The target is the HTH-type transcriptional regulator AcrR.

Target sequence: MRESTGGTRQRIQAVALELFTEQGYEKTSLREIAERLNVTKAALYYHFKSKDEIVSSFVDDRLRRMDELIEWAATQPATLATRRELIGRYADAIFAGELPSVMRFFEQNQTVLKSLTAGQQMRDRMMRLAHELCRGDDSPAAQLRATLTLFAVHSSWFAVRTPGITDDERRKIALEVADELLARIADES

Starting minibinder sequence: SEQEEIDAKIAKLEESLARLDRNQEELLEQMEENPEHGMDYLYLLIYVLMAKAMARQRIYNLRRRQQ

The predicted pose of the binder on its target:
Amino acid sequence: MRESTGGTRQRIQAVALELFTEQGYEKTSLREIAERLNVTKAALYYHFKSKDEIVSSFVDDRLRRMDELIEWAATQPATLATRRELIGRYADAIFAGELPSVMRFFEQNQTVLKSLTAGQQMRDRMMRLAHELCRGDDSPAAQLRATLTLFAVHSSWFAVRTPGITDDERRKIALEVADELLARIADES
Amino acid sequence: SEQEEIDAKIAKLEESLARLDRNQEELLEQMEENPEHGMDYLYLLIYVLMAKAMARQRIYNLRRRQQ
């Protein structure tokens, strides 16, 4: 199923993120979101029953996109070209906007159970992505390189302390480090 | 004014950082109390650290615009 433009669900998410950023989570109502979109409250309720569901959907959507990337990678030959494409798509999602959305999940006071569940889901997908990055090379070094490749993207936010670095520069550095790691993982034979 | 808008954005980001600090403390406590789930909480902690770094970078960029 392909969507060429944003659907109503995605428009609700975008407006909610805007309003949460502009006036805060607590001060934003479902009614305000519907009004900004010029839709009825009933139309909004078809997609989300509460602000908490909107916030939870940011994590759910990231997990879904990770699943899609895993499924795509599993259909590809286990080569350096595939691994480069995989990490590029992974990084683009984070730098294009997934991080601000996921940040809202952590800013809300989530229950311990919700946090543990999200952690388990994230770990599962990260392990599956790491597997796809070294599929075809069972060596322990390849497993470590694959994991560190994913973490190069993440750590670029907190390990790179240069003042004034742009998002594009940060992304480029992360992918340069990732490529150095990936180049040492053997292609499927 | 532009200055007032920049100040408001910085204040919101500082509120976000305070909430993220509290969430980080909770995650670290959960990791200590539940070592069998430590790796699950570690993956969450990574995202909290990324979010804090992003917020600090945005504050830095906004403060430069005030100069």

All structures and effects on binding described here are computational predictions, not measurements.

The first trial, K12R+L44R, replaces the binder's Lys12, which hydrogen-bonds from helix 1 to the backbone of target Gln23, and Leu44, which rests from helix 2 against target Phe106, Ser115, Ala118 and Gly119. Predicted affinity falls steeply, and the starting design remains the parent sequence. The binder can no longer be placed reliably, probably because the snug leucine site cannot accommodate a long, charged arginine, although the swaps are not separated.

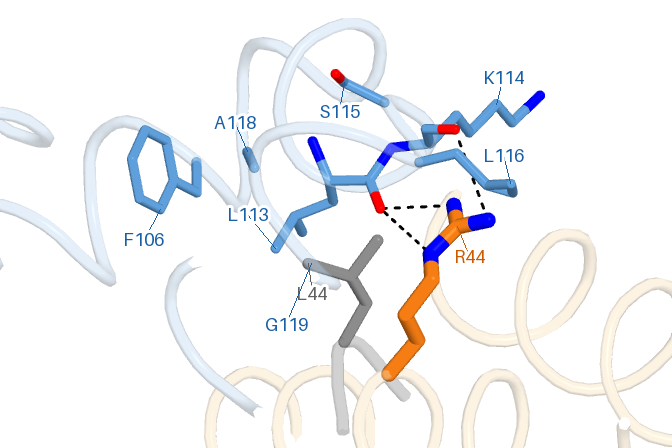
L44R is shown near target Phe106, Ser115, Ala118 and Gly119, with the old side chain gray, the new one orange and target residues blue. In every panel, a dashed line is a polar contact in that particular model; the text counts only contacts that most of the models share.

Y41N+A51T alters two helix 2 residues, Tyr41 against target Leu116 and Ala51 against target Met103. Predicted affinity falls, and the pair is dropped. Asn41 only grazes Leu116, while Thr51 still meets Met103. Reduced hydrophobic cover over Leu116 is a plausible cause.

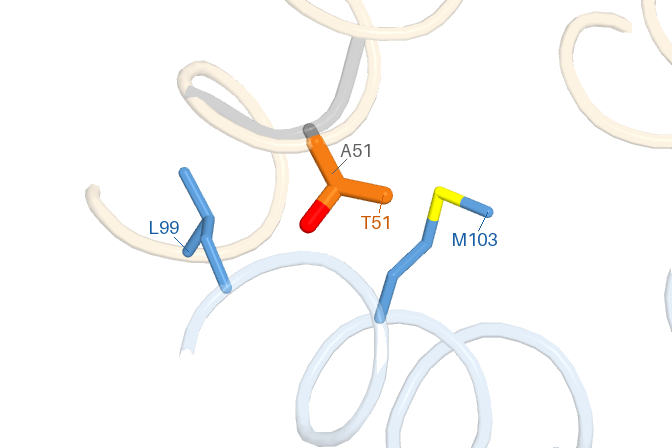
A51T is shown with target Leu99 and Met103.

In N23Q+R64S, the binder's Asn23 starts out hydrogen-bonded to the backbone of target Phe106, while its loop residue Arg64 has no lasting partner. Predicted affinity is essentially unchanged, so the parent sequence stands. The glutamine preserves the bond and adds one to target Asn109, with no evident benefit; Ser64 stays free.

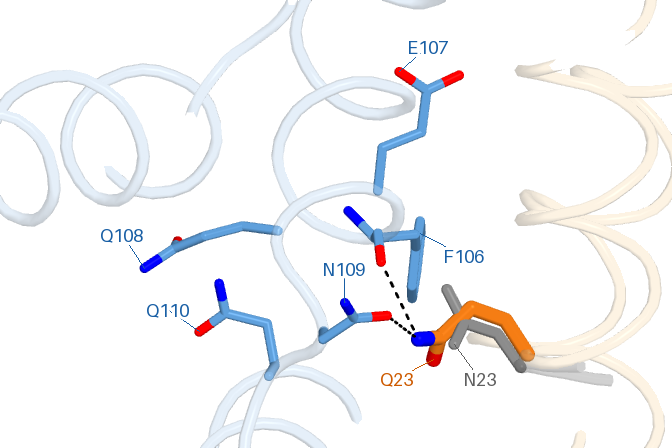
N23Q is shown beside target Phe106 through Gln110.

M50F+R58Y changes the binder's Met50, nestled among target Leu99, His154, Trp157 and Phe158, and Arg58, which brushes target Pro100. The pair lowers predicted affinity and is discarded. Phe50 reaches target Ile94 but retains only Trp157 of the old partners, and Tyr58 settles on Pro100. A rigid ring may fit this hollow less well than flexible methionine.

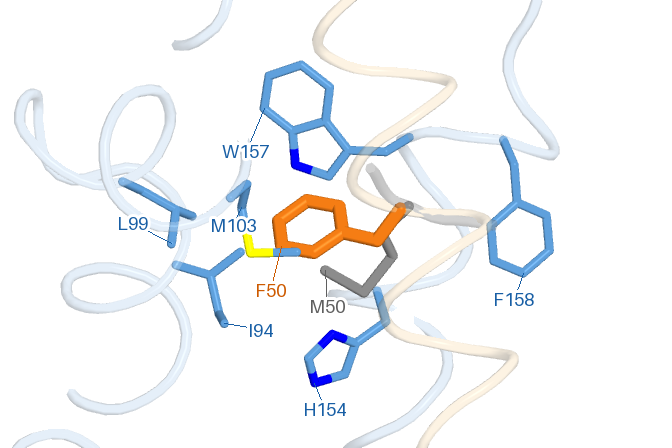
M50F is shown among target Ile94, Leu99, His154, Trp157 and Phe158.

S16Y+R64A replaces helix 1 residue Ser16, a hydrogen-bond partner of target Glu107, along with the binder's unengaged Arg64. Predicted affinity falls, and neither swap is kept. Tyr16 lies against target Arg104 and Glu107 without that bond, and the binder's Asn23 loses its own, suggesting that the bulky ring disturbs the seating of helix 1.

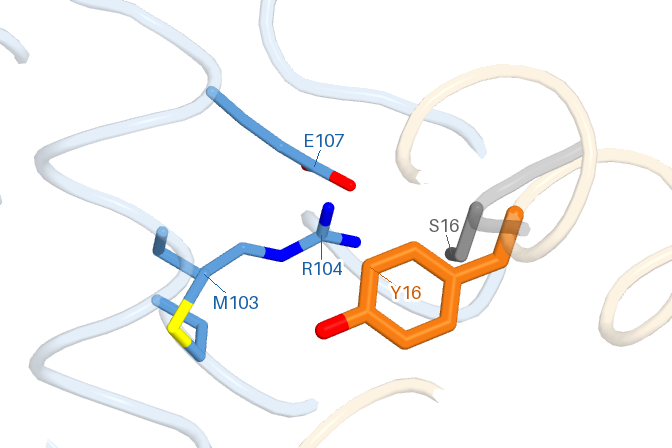
S16Y is shown with target Met103, Arg104 and Glu107.

D40L+A53Q acts on helix 2, where Asp40 forms a salt bridge with target Arg123 and Ala53 sits against target Trp157 and Phe158. A large fall in predicted affinity rules the pair out. No dependable bound arrangement emerges. Leucine cannot supply the charge pair, and glutamine may crowd the aromatic rings; either could be responsible.

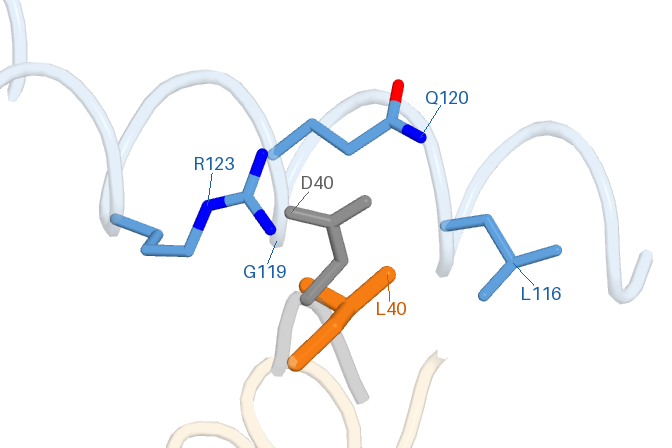
D40L is shown with target Gly119, Gln120 and Arg123.

M50Q+Q57R revisits the binder's Met50 in its largely hydrophobic hollow and changes Gln57, which hydrogen-bonds to target Arg170. Predicted affinity falls, leaving the parent sequence in place. Gln50 bonds to target His154 but gives up Leu99 and Phe158, while Arg57 trades Arg170 for a salt bridge with target Asp167. The new polar contacts apparently do not repay what is lost.

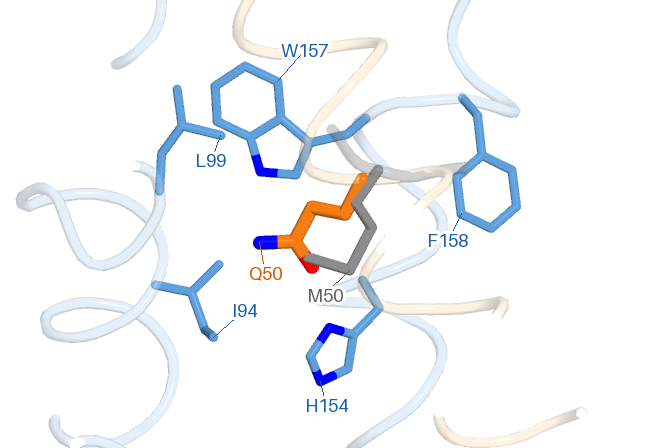
M50Q is shown among target Leu99, His154, Trp157 and Phe158.

R19K+I46R involves the binder's Arg19, salt-bridged to target Glu107, and Ile46, which leans on target Phe151 and His154. This trial also lowers predicted affinity and is set aside. Lys19 touches Glu107 without the bridge, and Arg46 keeps only His154. The binder's Tyr43 loses Phe151 as well, so a charge may be disrupting this aromatic patch.

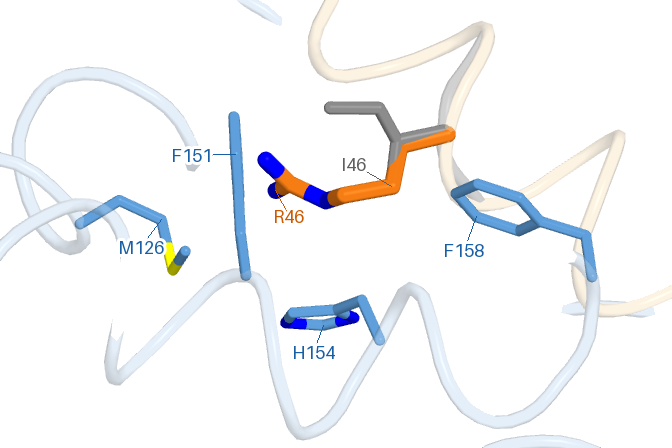
I46R is shown with target Met126, Phe151, His154 and Phe158.

A53G+R64P removes the binder methyl group facing target Trp157 and Phe158 and puts proline at the noncontacting loop position. Predicted affinity rises, and this variant becomes the parent sequence. Gly53 only skims Trp157, Pro64 stays clear of the target, and the binder's Arg58 gains a salt bridge with target Asp167. Less bulk may let helix 2 settle differently, but the contacts do not establish which swap helps.

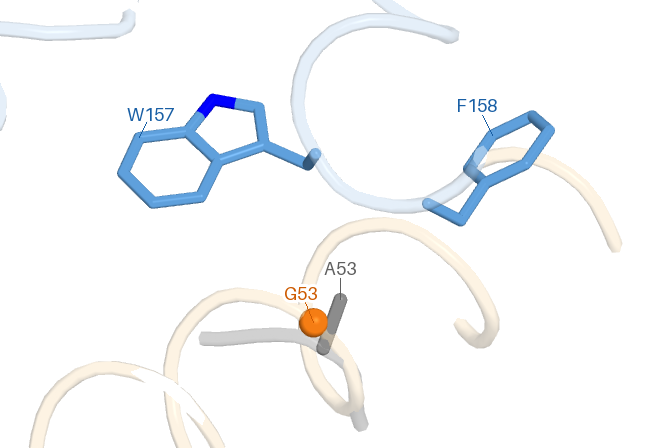
A53G is shown with target Trp157 and Phe158.

R19H+E26D modifies helix 1, where Arg19 now only brushes target Glu107 and Gln108, and Glu26 lacks a regular partner. Predicted affinity holds level, and the swaps are not adopted. His19 rests on Glu107 and Asp26 pairs with target Lys114, a bridge perhaps too exposed to water to add much.

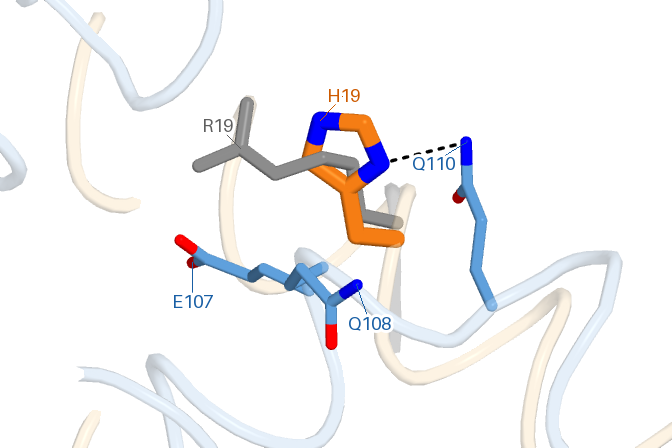
R19H is shown with target Glu107, Gln108 and Gln110.

R19Q+A51I exchanges the same loosely engaged Arg19 and the binder's Ala51, next to target Met103. With little change in predicted affinity, the parent sequence stays. Gln19 hardly reaches target Glu107, and Ile51 maintains the Met103 contact. Packing gained by the binder's Tyr47 and Gln57 may offset that lost by Met50 and Met54.

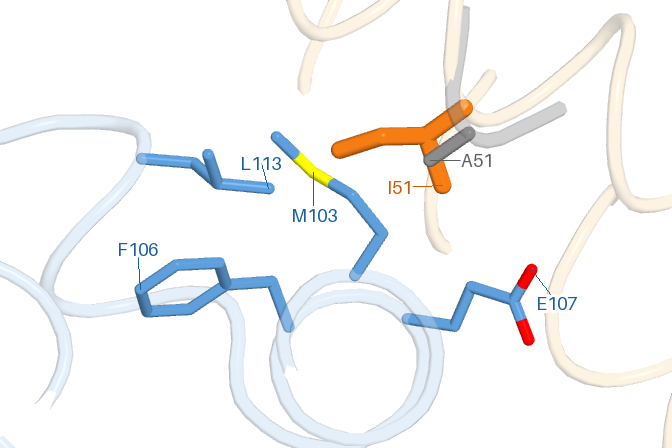
A51I is shown with target Met103, Phe106, Glu107 and Leu113.

Y41L+I46L puts leucine in place of the binder's Tyr41, on target Leu116, and Ile46, on target Phe151 and His154. The result is a fall in predicted affinity, and both are rejected. All these partners remain, and Leu46 adds target Phe158, so the contacts leave the decline unexplained.

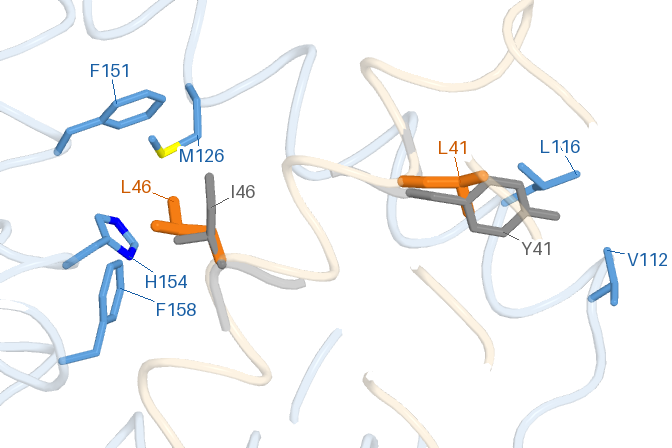
Y41L+I46L is shown with target Leu116, Phe151, His154 and Phe158.

H37E+Y60F changes the binder's loop residue His37, beside target Leu116, and Tyr60, which covers target Pro163 and Gly164. Predicted affinity stays about the same, and the parent sequence is retained. Both new residues keep these contacts, which suggests that the tyrosine hydroxyl is dispensable.

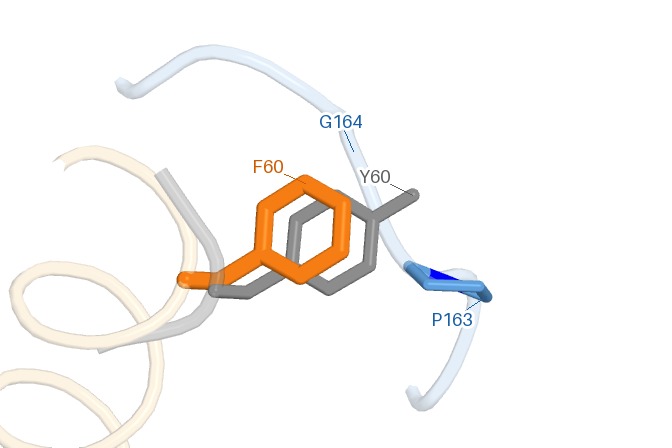
Y60F is shown with target Pro163 and Gly164.

L13I+S16N returns to helix 1, where Leu13 has no persistent contact and Ser16 hydrogen-bonds to target Glu107. Predicted affinity rises, and both swaps enter the parent sequence. Ile13 grazes Glu107, while Asn16 keeps the bond and also lies against Glu107 and target Gln108. The binder shifts, bringing its Leu20 and Asn23 to target Gln110 and its Asn23 to target Lys114, while some older contacts lapse. The gain may reflect this reseating as much as either side chain.

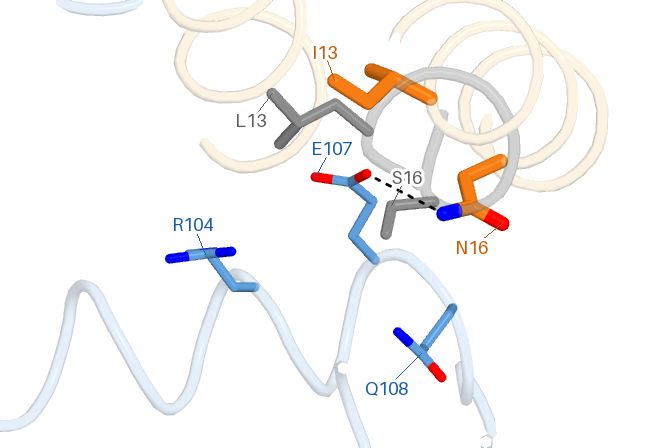
L13I+S16N is shown with target Arg104, Glu107 and Gln108.

M39K+L42F alters the start of helix 2, where Met39 lies along target Arg123 and Leu42 is unengaged. Predicted affinity scarcely moves, and neither swap is carried forward. Phe42 reaches target Phe151, but Lys39 brings a positive charge next to Arg123, so the effects may cancel.

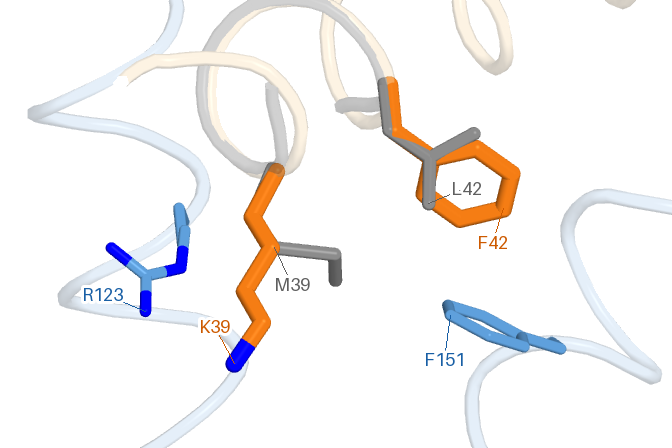
M39K+L42F is shown with target Arg123 and Phe151.

Q57M+R58Q replaces the binder's Gln57, now touching target Trp157 and bonded to target Arg170 and the Ile165 backbone, and Arg58, now against target Arg104 and salt-bridged to Glu107. Predicted affinity falls sharply, and the pair is abandoned. Met57 retains only Trp157, Gln58 disengages, and helix 1 loses target Gln110. These polar links probably help hold both helices in position.

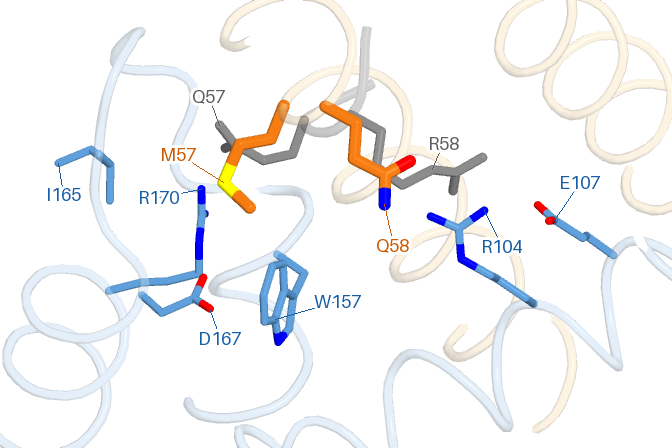
Q57M+R58Q is shown with target Arg104, Glu107, Trp157, Ile165 and Arg170.

Y47A+A51I shortens the binder's Tyr47, set against target Met103, Met122 and His154, and enlarges Ala51, now in faint contact with Met103. Predicted affinity falls, so the parent sequence is kept. Ile51 meets Met103, but Ala47 has no stable partner. Since A51I is tolerated alongside R19Q, the missing ring is the likelier cause, though that trial precedes the binder's shift.

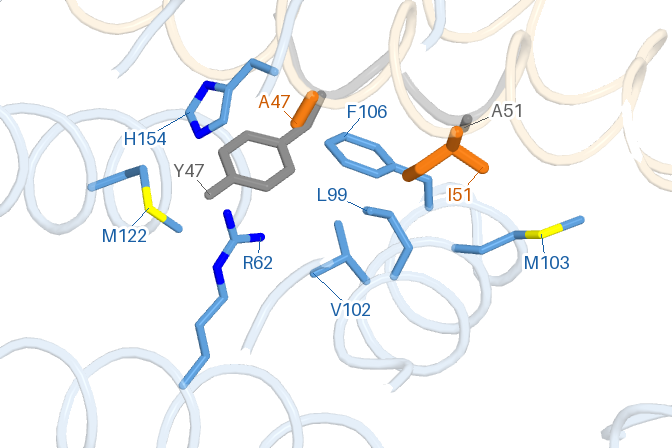
Y47A+A51I is shown with target Met103, Met122 and His154.

The best design overall carries L13I+S16N+A53G+R64P. Its predicted affinity is far above that of the starting design, and its interface is modelled with confidence.

Final sequence: SEQEEIDAKIAKIEENLARLDRNQEELLEQMEENPEHGMDYLYLLIYVLMAKGMARQRIYNLRPRQQ

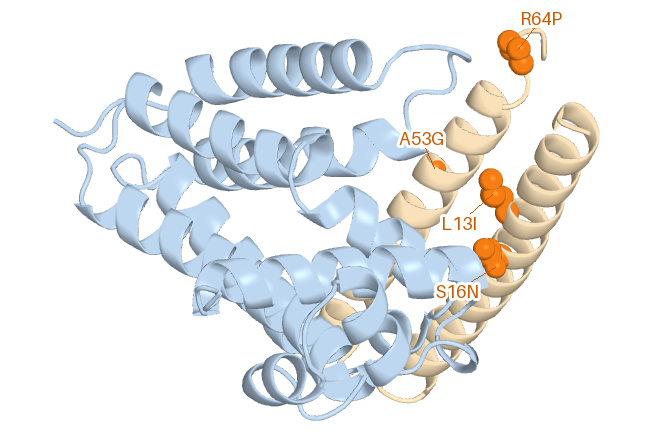
The final complex is shown with the target pale blue, the binder pale orange and the side chains that differ from the start as orange spheres.

Against AcrR, the predictions favor a hydrophobic face on helix 2, although paired swaps make each position's role an inference. The binder's Leu44 fits the target stretch from Leu113 to Gly119, and Tyr41 covers target Leu116. Ile46 meets target Phe151 and His154, Tyr47 supplies a large ring against target Met103 and Met122, and flexible Met50 lies beside target Trp157. Binder position 53 appears best kept small.

Around this face, the predictions favor specific polar partners on the binder: Asp40 for target Arg123, Gln57 for target Ile165 and Arg170, and both Arg58 and a compact hydrogen-bonding residue such as Asn16 for target Glu107. Binder positions 19, 37 and 64 tolerate some variation, and position 60 accepts phenylalanine. The changes to avoid are positive charge at 44 or 46, a rigid ring or polar amide at 50, bulk at 16 or 53, loss of the rings at 41 and 47, and removal of the polar links at 40, 57 and 58.